The binder covers a patch of an OsmC family protein formed by two helices and a short loop. One helix offers mostly nonpolar side chains and exposed backbone, while the other mixes nonpolar, polar and acidic residues.

The target sequence is: MAIIRTGSAQWSGGIKDGKGAISTESGALSAYPYGFASRFENQKGSNPEELLGAAHAACFTMALSLILGGAGLTATDLQTSAKVSLEKKEAGYEITAVDLTLTGIVPGATPEQFAELADTAKANCPLSKVIRAAISLDATLKS

The starting binder, a 112-residue nanobody, is: EVQLVESGGGLVQAGGSLRLSCVASGIISDSSVLAWYRQPPGNERDWVATIVRDKTFYADSVKGRFTVSRDNAKNTLYLQMNSLEPEDTATYYCWDVLRMIWGQGTLVTVSS

Folding the sequences together gives this model.
Amino acid sequence: MAIIRTGSAQWSGGIKDGKGAISTESGALSAYPYGFASRFENQKGSNPEELLGAAHAACFTMALSLILGGAGLTATDLQTSAKVSLEKKEAGYEITAVDLTLTGIVPGATPEQFAELADTAKANCPLSKVIRAAISLDATLKS
Amino acid sequence: EVQLVESGGGLVQAGGSLRLSCVASGIISDSSVLAWYRQPPGNERDWVATIVRDKTFYADSVKGRFTVSRDNAKNTLYLQMNSLEPEDTATYYCWDVLRMIWGQGTLVTVSS
Repeated sequence: MAIIRTGSAQWSGGIKDGKGAISTESGALSAYPYGFASRFENQKGSNPEELLGAAHAACFTMALSLILGGAGLTATDLQTSAKVSLEKKEAGYEITAVDLTLTGIVPGATPEQFAELADTAKANCPLSKVIRAAISLDATLKS
Repeated sequence: EVQLVESGGGLVQAGGSLRLSCVASGIISDSSVLAWYRQPPGNERDWVATIVRDKTFYADSVKGRFTVSRDNAKNTLYLQMNSLEPEDTATYYCWDVLRMIWGQGTLVTVSS
């Protein structure tokens, strides 16, 4: 039995001057504006790439918490960001990379243990499994 | 539904050895994160050892005495326990971390 979560979008008008809205089932976004300018021209609004970044960072962080627990460790703080690269290629726009940056406070972990478990989370989180773009991880264990 | 079944527990004298097995009904691969935990009588479940690919991790209390390993062809996780002490008395559980499933446990009793 699958767990189903729904996100949605609405759009009116042309690609350049149209207006879009993004909504999530939970209400985290409720008709939140996005459009050409917020995606390609660094203007106010949301965009698909930052939403993918947030989703991937969240998925990775949860997977890491699970894996740490499997190794007898519990983080007091995990902070993850994901930089999603959108590039114009010959055949059109493509997401080419997601670069994860992680800092963690994990009592009892060595830097080597933390790096290995974080790499395992990168490889095994569900979002990583659907992303074809290159995924990198820079993990730092804070003292 | 994947299931984990531990075996190999029993009564052993202090200083002795036991080898525990955990057989999975599903595929175990190098991407699996597999762990042993133990629950001493009247206490909480404590982490013992974990294997991820070719790397192993051990709780300080068992380091040097216990060795975790696996045989992916047999879908089996192992725990070799040497130099056993009465403090090692517990029910031992295997845990498939990514699947979030536990085995039913196997009892190890170490007598003085």

All structures here are modeled, so every effect on binding is a prediction and not a measurement. Numbering runs sequentially along each chain and follows no antibody scheme. Substitutions are always in the binder, and each variant is compared with its parent, the best design so far.

How is binding affected by changing serine 31 to glycine and leucine 98 to alanine? Ser31, in the CDR1 loop, grazes the target's Asn124, while Leu98, in CDR3, rests against Ile67 and Asn124. Predicted binding suffers badly, and no reliable complex emerges. Losing leucine's nonpolar bulk may be responsible, though glycine could also loosen CDR1.

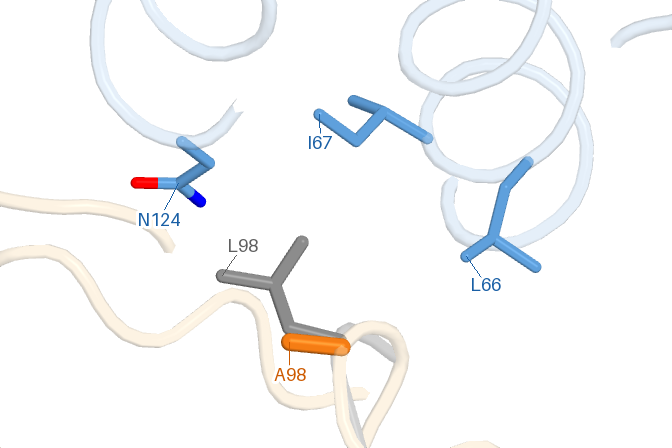
Leucine 98 to alanine, with the old side chain gray, the new one orange, and target residues Leu66, Ile67 and Asn124 blue. The close-ups each come from a single predicted structure, whose polar contacts are dashed; the text follows the consensus of the predictions, so the two can differ.

Is a colleague right to suspect that changing valine 33 to lysine, phenylalanine 57 to histidine and valine 97 to serine weakens binding? On the target, Val33 skims Thr120, Phe57 in CDR2 covers Gln113, Glu116 and Leu117, and Val97 meets Leu66, Ile67 and Gly70. Yes, predicted binding is far weaker, with no dependable bound arrangement. Making all three side chains polar probably strips away too much hydrophobic surface.

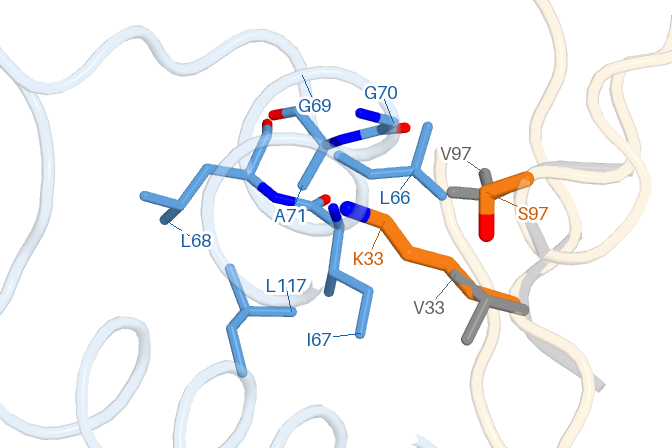
Valine 97 to serine and valine 33 to lysine, overlaid on the parent's pose near target Leu66, Ile67, Gly70 and Leu117.

Do serine 31 to methionine and lysine 55 to leucine bring a gain in affinity? Ser31 hardly reaches the target's Asn124, and Lys55, in CDR2, lies against its Glu116. Yes, predicted affinity improves, and this variant becomes the parent. Met31 meets target Thr120, and Leu55 spans Gln113, Glu116 and Leu117. The binder's Val33, Arg53 and Phe57 gain packing too, although its Tyr37 loses a hydrogen bond to the backbone of target Gly69. Broader packing is the likely benefit, but neither substitution can be credited alone.

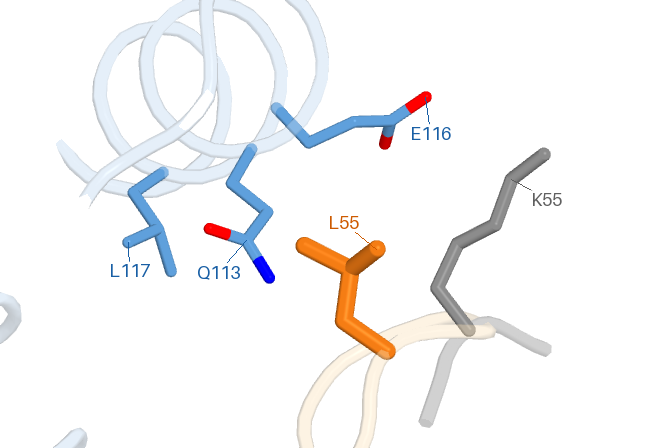
Lysine 55 to leucine, beside target Gln113, Glu116 and Leu117.

Does leucine 55 to tyrosine, at that contact with Gln113, Glu116 and Leu117, compromise recognition of the target? Yes, modeled recognition is poorer. Tyr55 hydrogen-bonds to target Glu112 and touches Glu116 but leaves Gln113 and Leu117, while the binder's Arg53 stops packing against Asp119. The added polar bond apparently cannot repay the loss of leucine's fit.

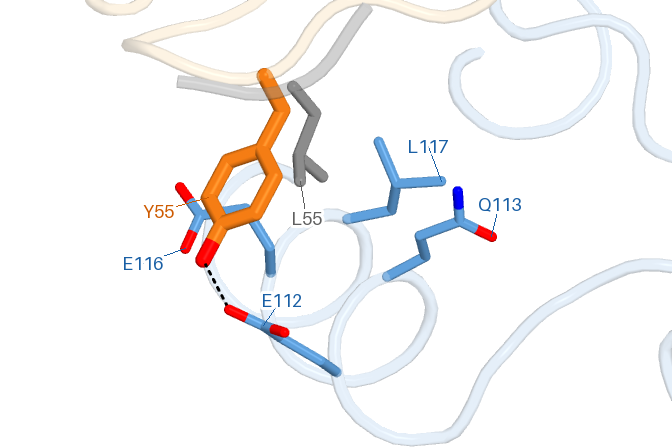
Leucine 55 to tyrosine, with target Glu112, Gln113, Glu116 and Leu117.

Does threonine 50 to valine give better affinity than the parent has? Thr50, in CDR2, sits against the target's Gly70 and Ala71 and hydrogen-bonds to the Gly70 backbone. No, predicted affinity is poorer. Valine keeps the packing but lacks the hydroxyl for that bond, which likely explains the decline. Elsewhere, the binder's Tyr37 regains its bond to Gly69, and its Leu55 loses touch with Leu117.

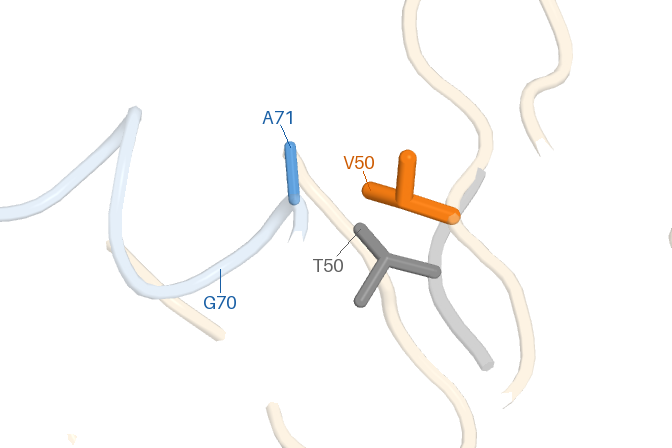
Threonine 50 to valine, next to target Gly70 and Ala71.

What happens to binding with threonine 50 to glutamate, arginine 53 to leucine and leucine 98 to proline? Thr50 bonds to the target's Gly70, and Leu98 touches Ile67 and Asn124. Arg53, in CDR2, forms salt bridges with Glu116 and Asp119 and a hydrogen bond with Thr120. The predicted effect is strongly negative, and the binder cannot be placed with confidence. Any of the three could contribute: glutamate brings charge near the target's backbone, leucine cannot form salt bridges, and proline may distort CDR3.

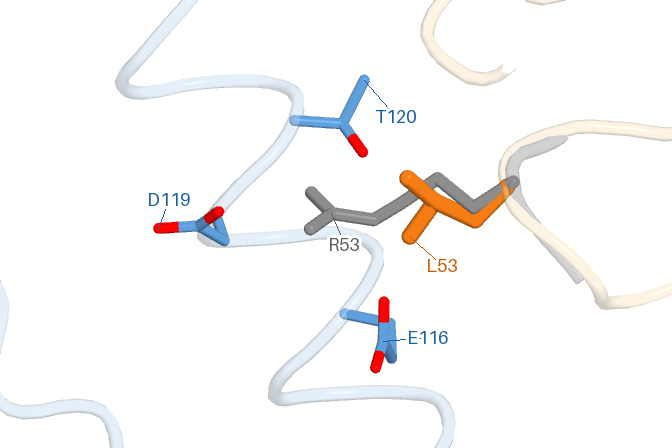
Arginine 53 to leucine, overlaid on the parent's pose beside target Glu116, Asp119 and Thr120.

Would you agree with a colleague that valine 33 to aspartate, at a CDR1 contact with the target's Ile67, makes a poorer binder? The prediction agrees that it does. Asp33 scarcely reaches Ile67, and a carboxylate probably pays a price for shedding water beside this nonpolar side chain.

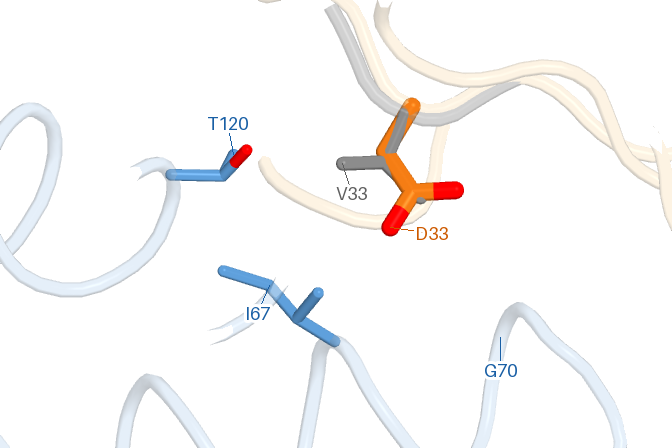
Valine 33 to aspartate, with target Ile67, Gly70 and Thr120.

Is valine 97 to leucine a gain-of-affinity substitution? In the current parent, Val97 touches the target's Leu66 and Gly70. Yes, computed affinity rises, and the substitution is carried forward. Leu97 keeps both contacts and adds Ile67, while the binder's Met31 picks up Ala123. The extra carbon seems to provide the reach needed to fill this hydrophobic spot.

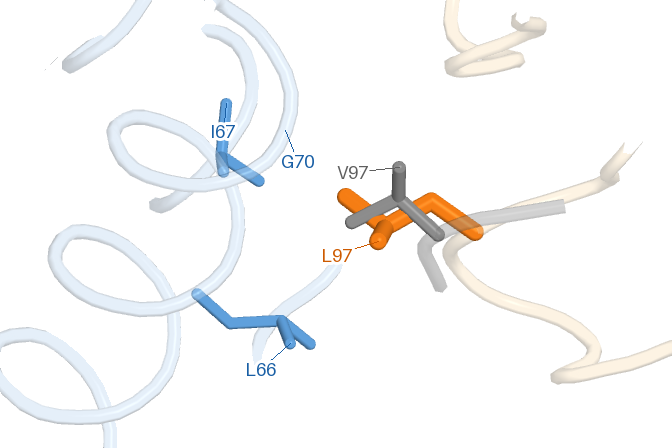
Valine 97 to leucine, against target Leu66, Ile67 and Gly70.

Is recognition compromised by arginine 53 to lysine together with leucine 97 to phenylalanine? Arg53 pairs with the target's Glu116 and Asp119, and Leu97 covers Leu66, Ile67 and Gly70. Yes, predicted recognition is severely compromised. Lys53 preserves both salt bridges, whereas Phe97 retains only Gly70. That suggests an ill-fitting ring, though a cost from lysine cannot be excluded.

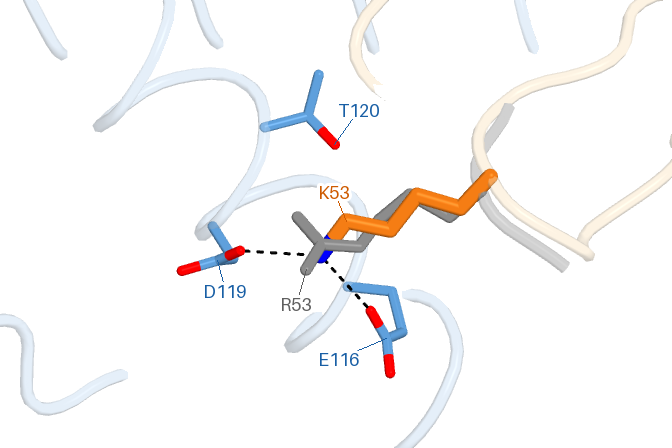
Arginine 53 to lysine, facing target Glu116, Asp119 and Thr120.

Does a variant with methionine 31 to tryptophan, valine 52 to asparagine and arginine 53 to lysine surpass the parent's affinity? Met31 touches the target's Thr120 and Ala123 and bonds through its backbone to Asn124, Val52 touches Thr120, and Arg53 pairs with the two acids. No, expected affinity is far poorer. Yet Trp31 contacts Asp119, Thr120 and Ala123, Asn52 adds Leu117 and a hydrogen bond to Thr120, and Lys53 keeps the salt bridges. The Asn124 bond disappears, as does Leu55's contact with Leu117, but the contacts do not clearly explain so large a drop.

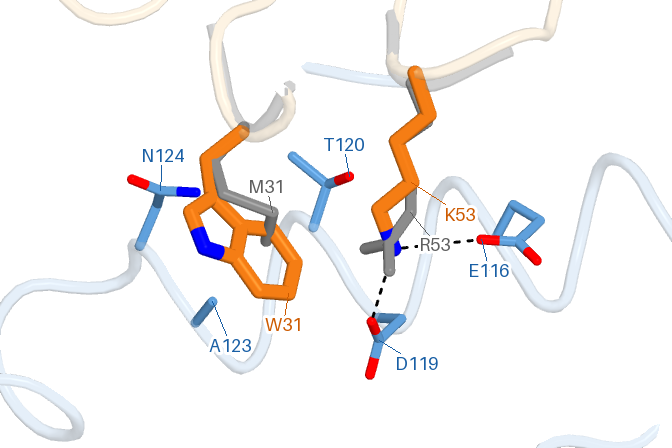
Methionine 31 to tryptophan and arginine 53 to lysine, with target Glu116, Asp119, Thr120, Ala123 and Asn124.

How does binding respond to aspartate 30 to asparagine, leucine 55 to phenylalanine and leucine 97 to valine? Asp30 has no lasting target contact, Leu55 spans Gln113, Glu116 and Leu117, and Leu97 covers Leu66, Ile67 and Gly70. Predicted binding falls sharply. Asn30 stays unengaged, Phe55 shifts to Glu112 and Glu116 much as tyrosine does, and Val97 gives up Ile67. Poorer packing on both target helices is a plausible cause.

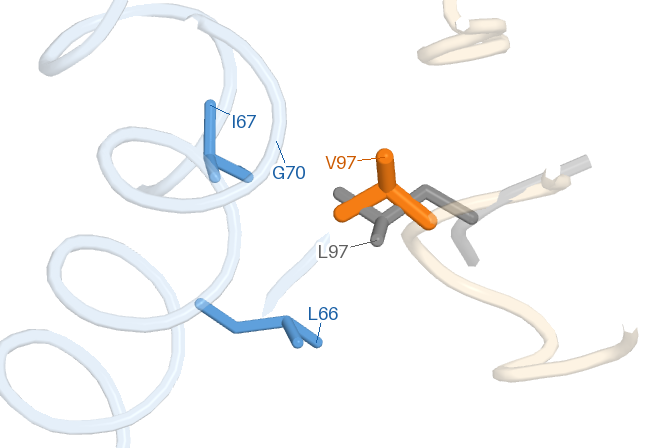
Leucine 97 to valine, near target Leu66, Ile67 and Gly70.

Is it true, as a colleague might argue, that leucine 97 to tryptophan weakens the hold on the target's Leu66, Ile67 and Gly70? Yes, modeled binding is far weaker. Trp97 keeps Leu66 and Gly70, but both it and the neighboring Leu98 lose Ile67. The large ring appears to disturb how CDR3 sits, so a bigger side chain need not pack better.

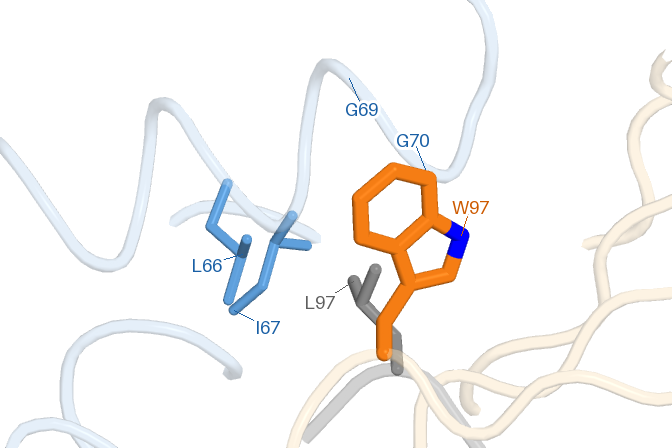
Leucine 97 to tryptophan, with target Leu66, Ile67, Gly69 and Gly70.

Is affinity gained by combining aspartate 30 to asparagine, methionine 31 to asparagine and leucine 97 to valine? Asp30 has no regular partner, Met31 meets the target's Thr120, Ala123 and Asn124, and Leu97 lies on Leu66, Ile67 and Gly70. No, predicted affinity declines. Asn30 adds no contact, Asn31 keeps only the backbone bond to Asn124, Val97 loses Ile67, and the binder's Arg53 loses its packing against Glu116. Valine already compares poorly with leucine at 97, so the decline need not come from either asparagine.

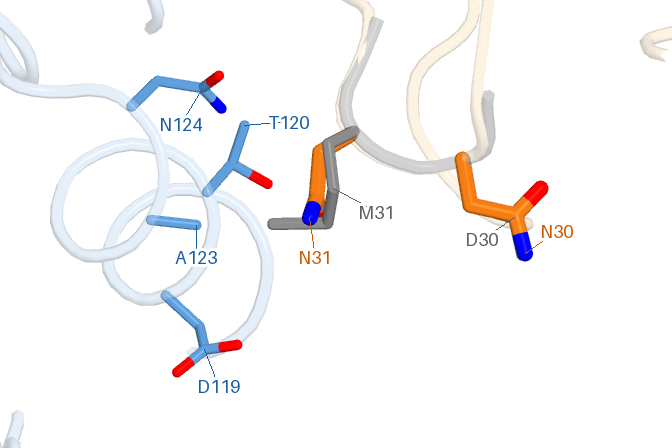
Methionine 31 to asparagine and aspartate 30 to asparagine, with target Asp119, Thr120, Ala123 and Asn124.

Does leucine 98 to isoleucine, where the binder meets Ile67 and Asn124, compromise recognition of the target? No, predicted recognition improves, making this the new parent. Ile98 touches the same residues, and the binder's Val52 now reaches target Leu117. Branching closer to the backbone may seat the loop more favorably, though its unchanged partners offer little evidence.

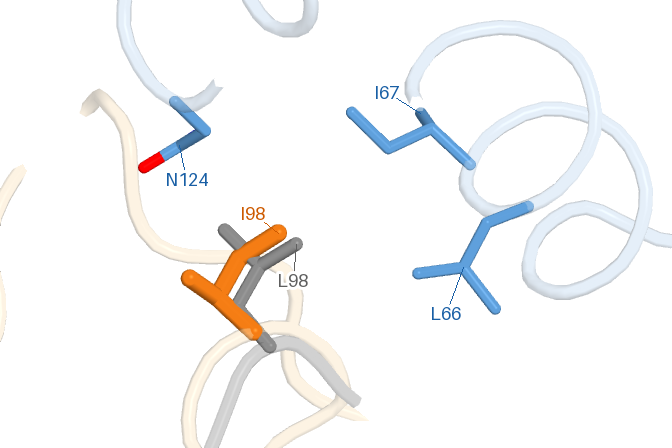
Leucine 98 to isoleucine, beside target Leu66, Ile67 and Asn124.

Do serine 29 to aspartate and threonine 56 to leucine, at positions with no persistent target contact, give better affinity than the parent has? No, computed affinity is about equal, and the parent stays. Neither new side chain engages the target, which probably explains the indifference.

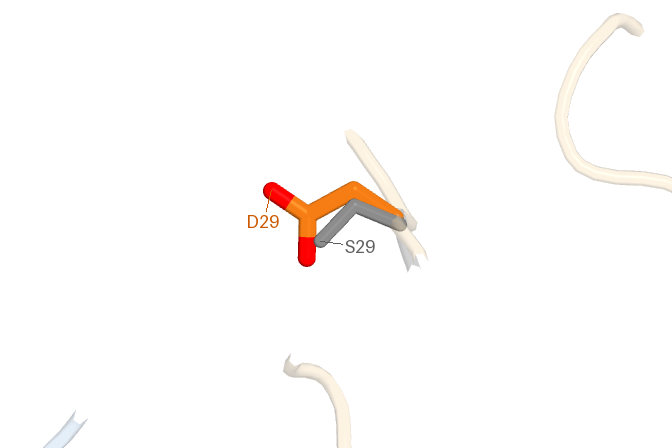
Serine 29 to aspartate, with no target residue close enough to draw.

How is binding affected by arginine 53 to leucine, phenylalanine 57 to tyrosine and leucine 97 to methionine? In this parent, Arg53 pairs with the target's Asp119, Phe57 rests on Ala71, Gln113 and Leu117, and Leu97 covers Leu66, Ile67 and Gly70. The prediction is far worse, with no trustworthy bound structure. Losing the salt bridge is a reasonable suspect, but tyrosine's hydroxyl and methionine's flexibility could also matter.

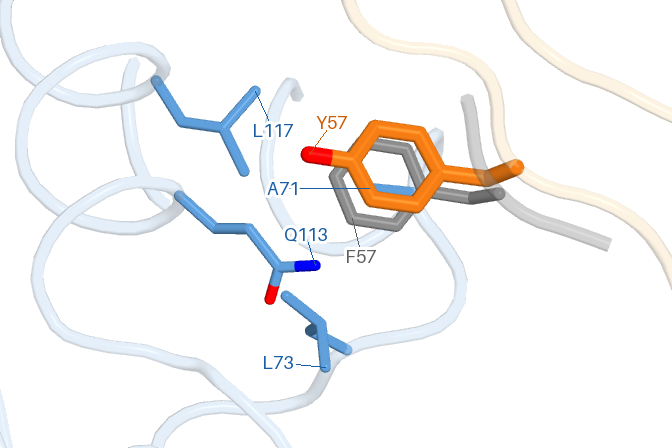
Phenylalanine 57 to tyrosine, among target Ala71, Leu73, Gln113 and Leu117.

Is a colleague right to expect poorer binding from serine 29 to aspartate, methionine 31 to asparagine and threonine 56 to leucine? Of the old residues, only Met31 engages the target, touching Ala123 and bonding through its backbone to Asn124. No, predicted binding is stronger, and all three are kept. Asn31 makes the same contacts, while Asp29 and Leu56 remain unengaged. Since those two make little difference to the same parent on their own, Asn31 likely supplies the gain, at least in their company. The contacts do not reveal why.

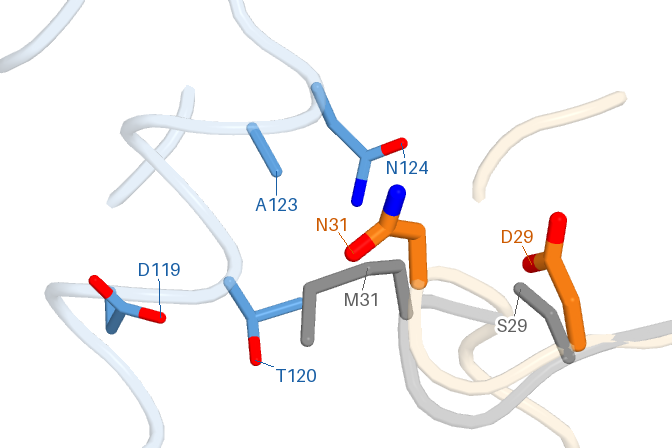
Methionine 31 to asparagine and serine 29 to aspartate, with target Asp119, Thr120, Ala123 and Asn124.

This variant is the best overall, with a confidently modeled interface and far better predicted binding than the start. It carries serine 29 to aspartate, serine 31 to asparagine, lysine 55 to leucine, threonine 56 to leucine, valine 97 to leucine and leucine 98 to isoleucine.

Its sequence is: EVQLVESGGGLVQAGGSLRLSCVASGIIDDNSVLAWYRQPPGNERDWVATIVRDLLFYADSVKGRFTVSRDNAKNTLYLQMNSLEPEDTATYYCWDLIRMIWGQGTLVTVSS

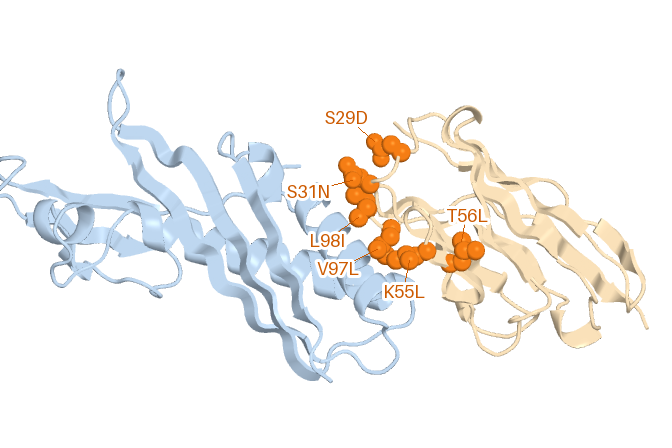
The whole final complex, with the target pale blue, the binder pale orange, and side chains that differ from the start as orange spheres.

Against this target, the predictions favor well-fitted aliphatic side chains. The target's Leu66 and Ile67 suit leucine at binder position 97, with isoleucine at 98 and valine at 33 also gathering around Ile67. The binder's Val52, Leu55 and Phe57 cover target Leu117, while its framework Trp47 rests on Ala71 and Gly72.

They also favor polar groups with specific partners: a threonine hydroxyl at 50 for the target's Gly70 backbone, and asparagine at 31 beside Ala123 and Asn124. Arginine at 53, facing Glu116 and Asp119, appears worth keeping, although it is only ever replaced alongside other residues. Positions 29 and 56 seem tolerant.

The predictions argue against aromatic rings at 55 or 97, shortening 97 to valine, aspartate at 33, and removing the hydroxyl at 50. Combinations that strip several established contacts at once are also best avoided, since they leave the models without a convincing complex.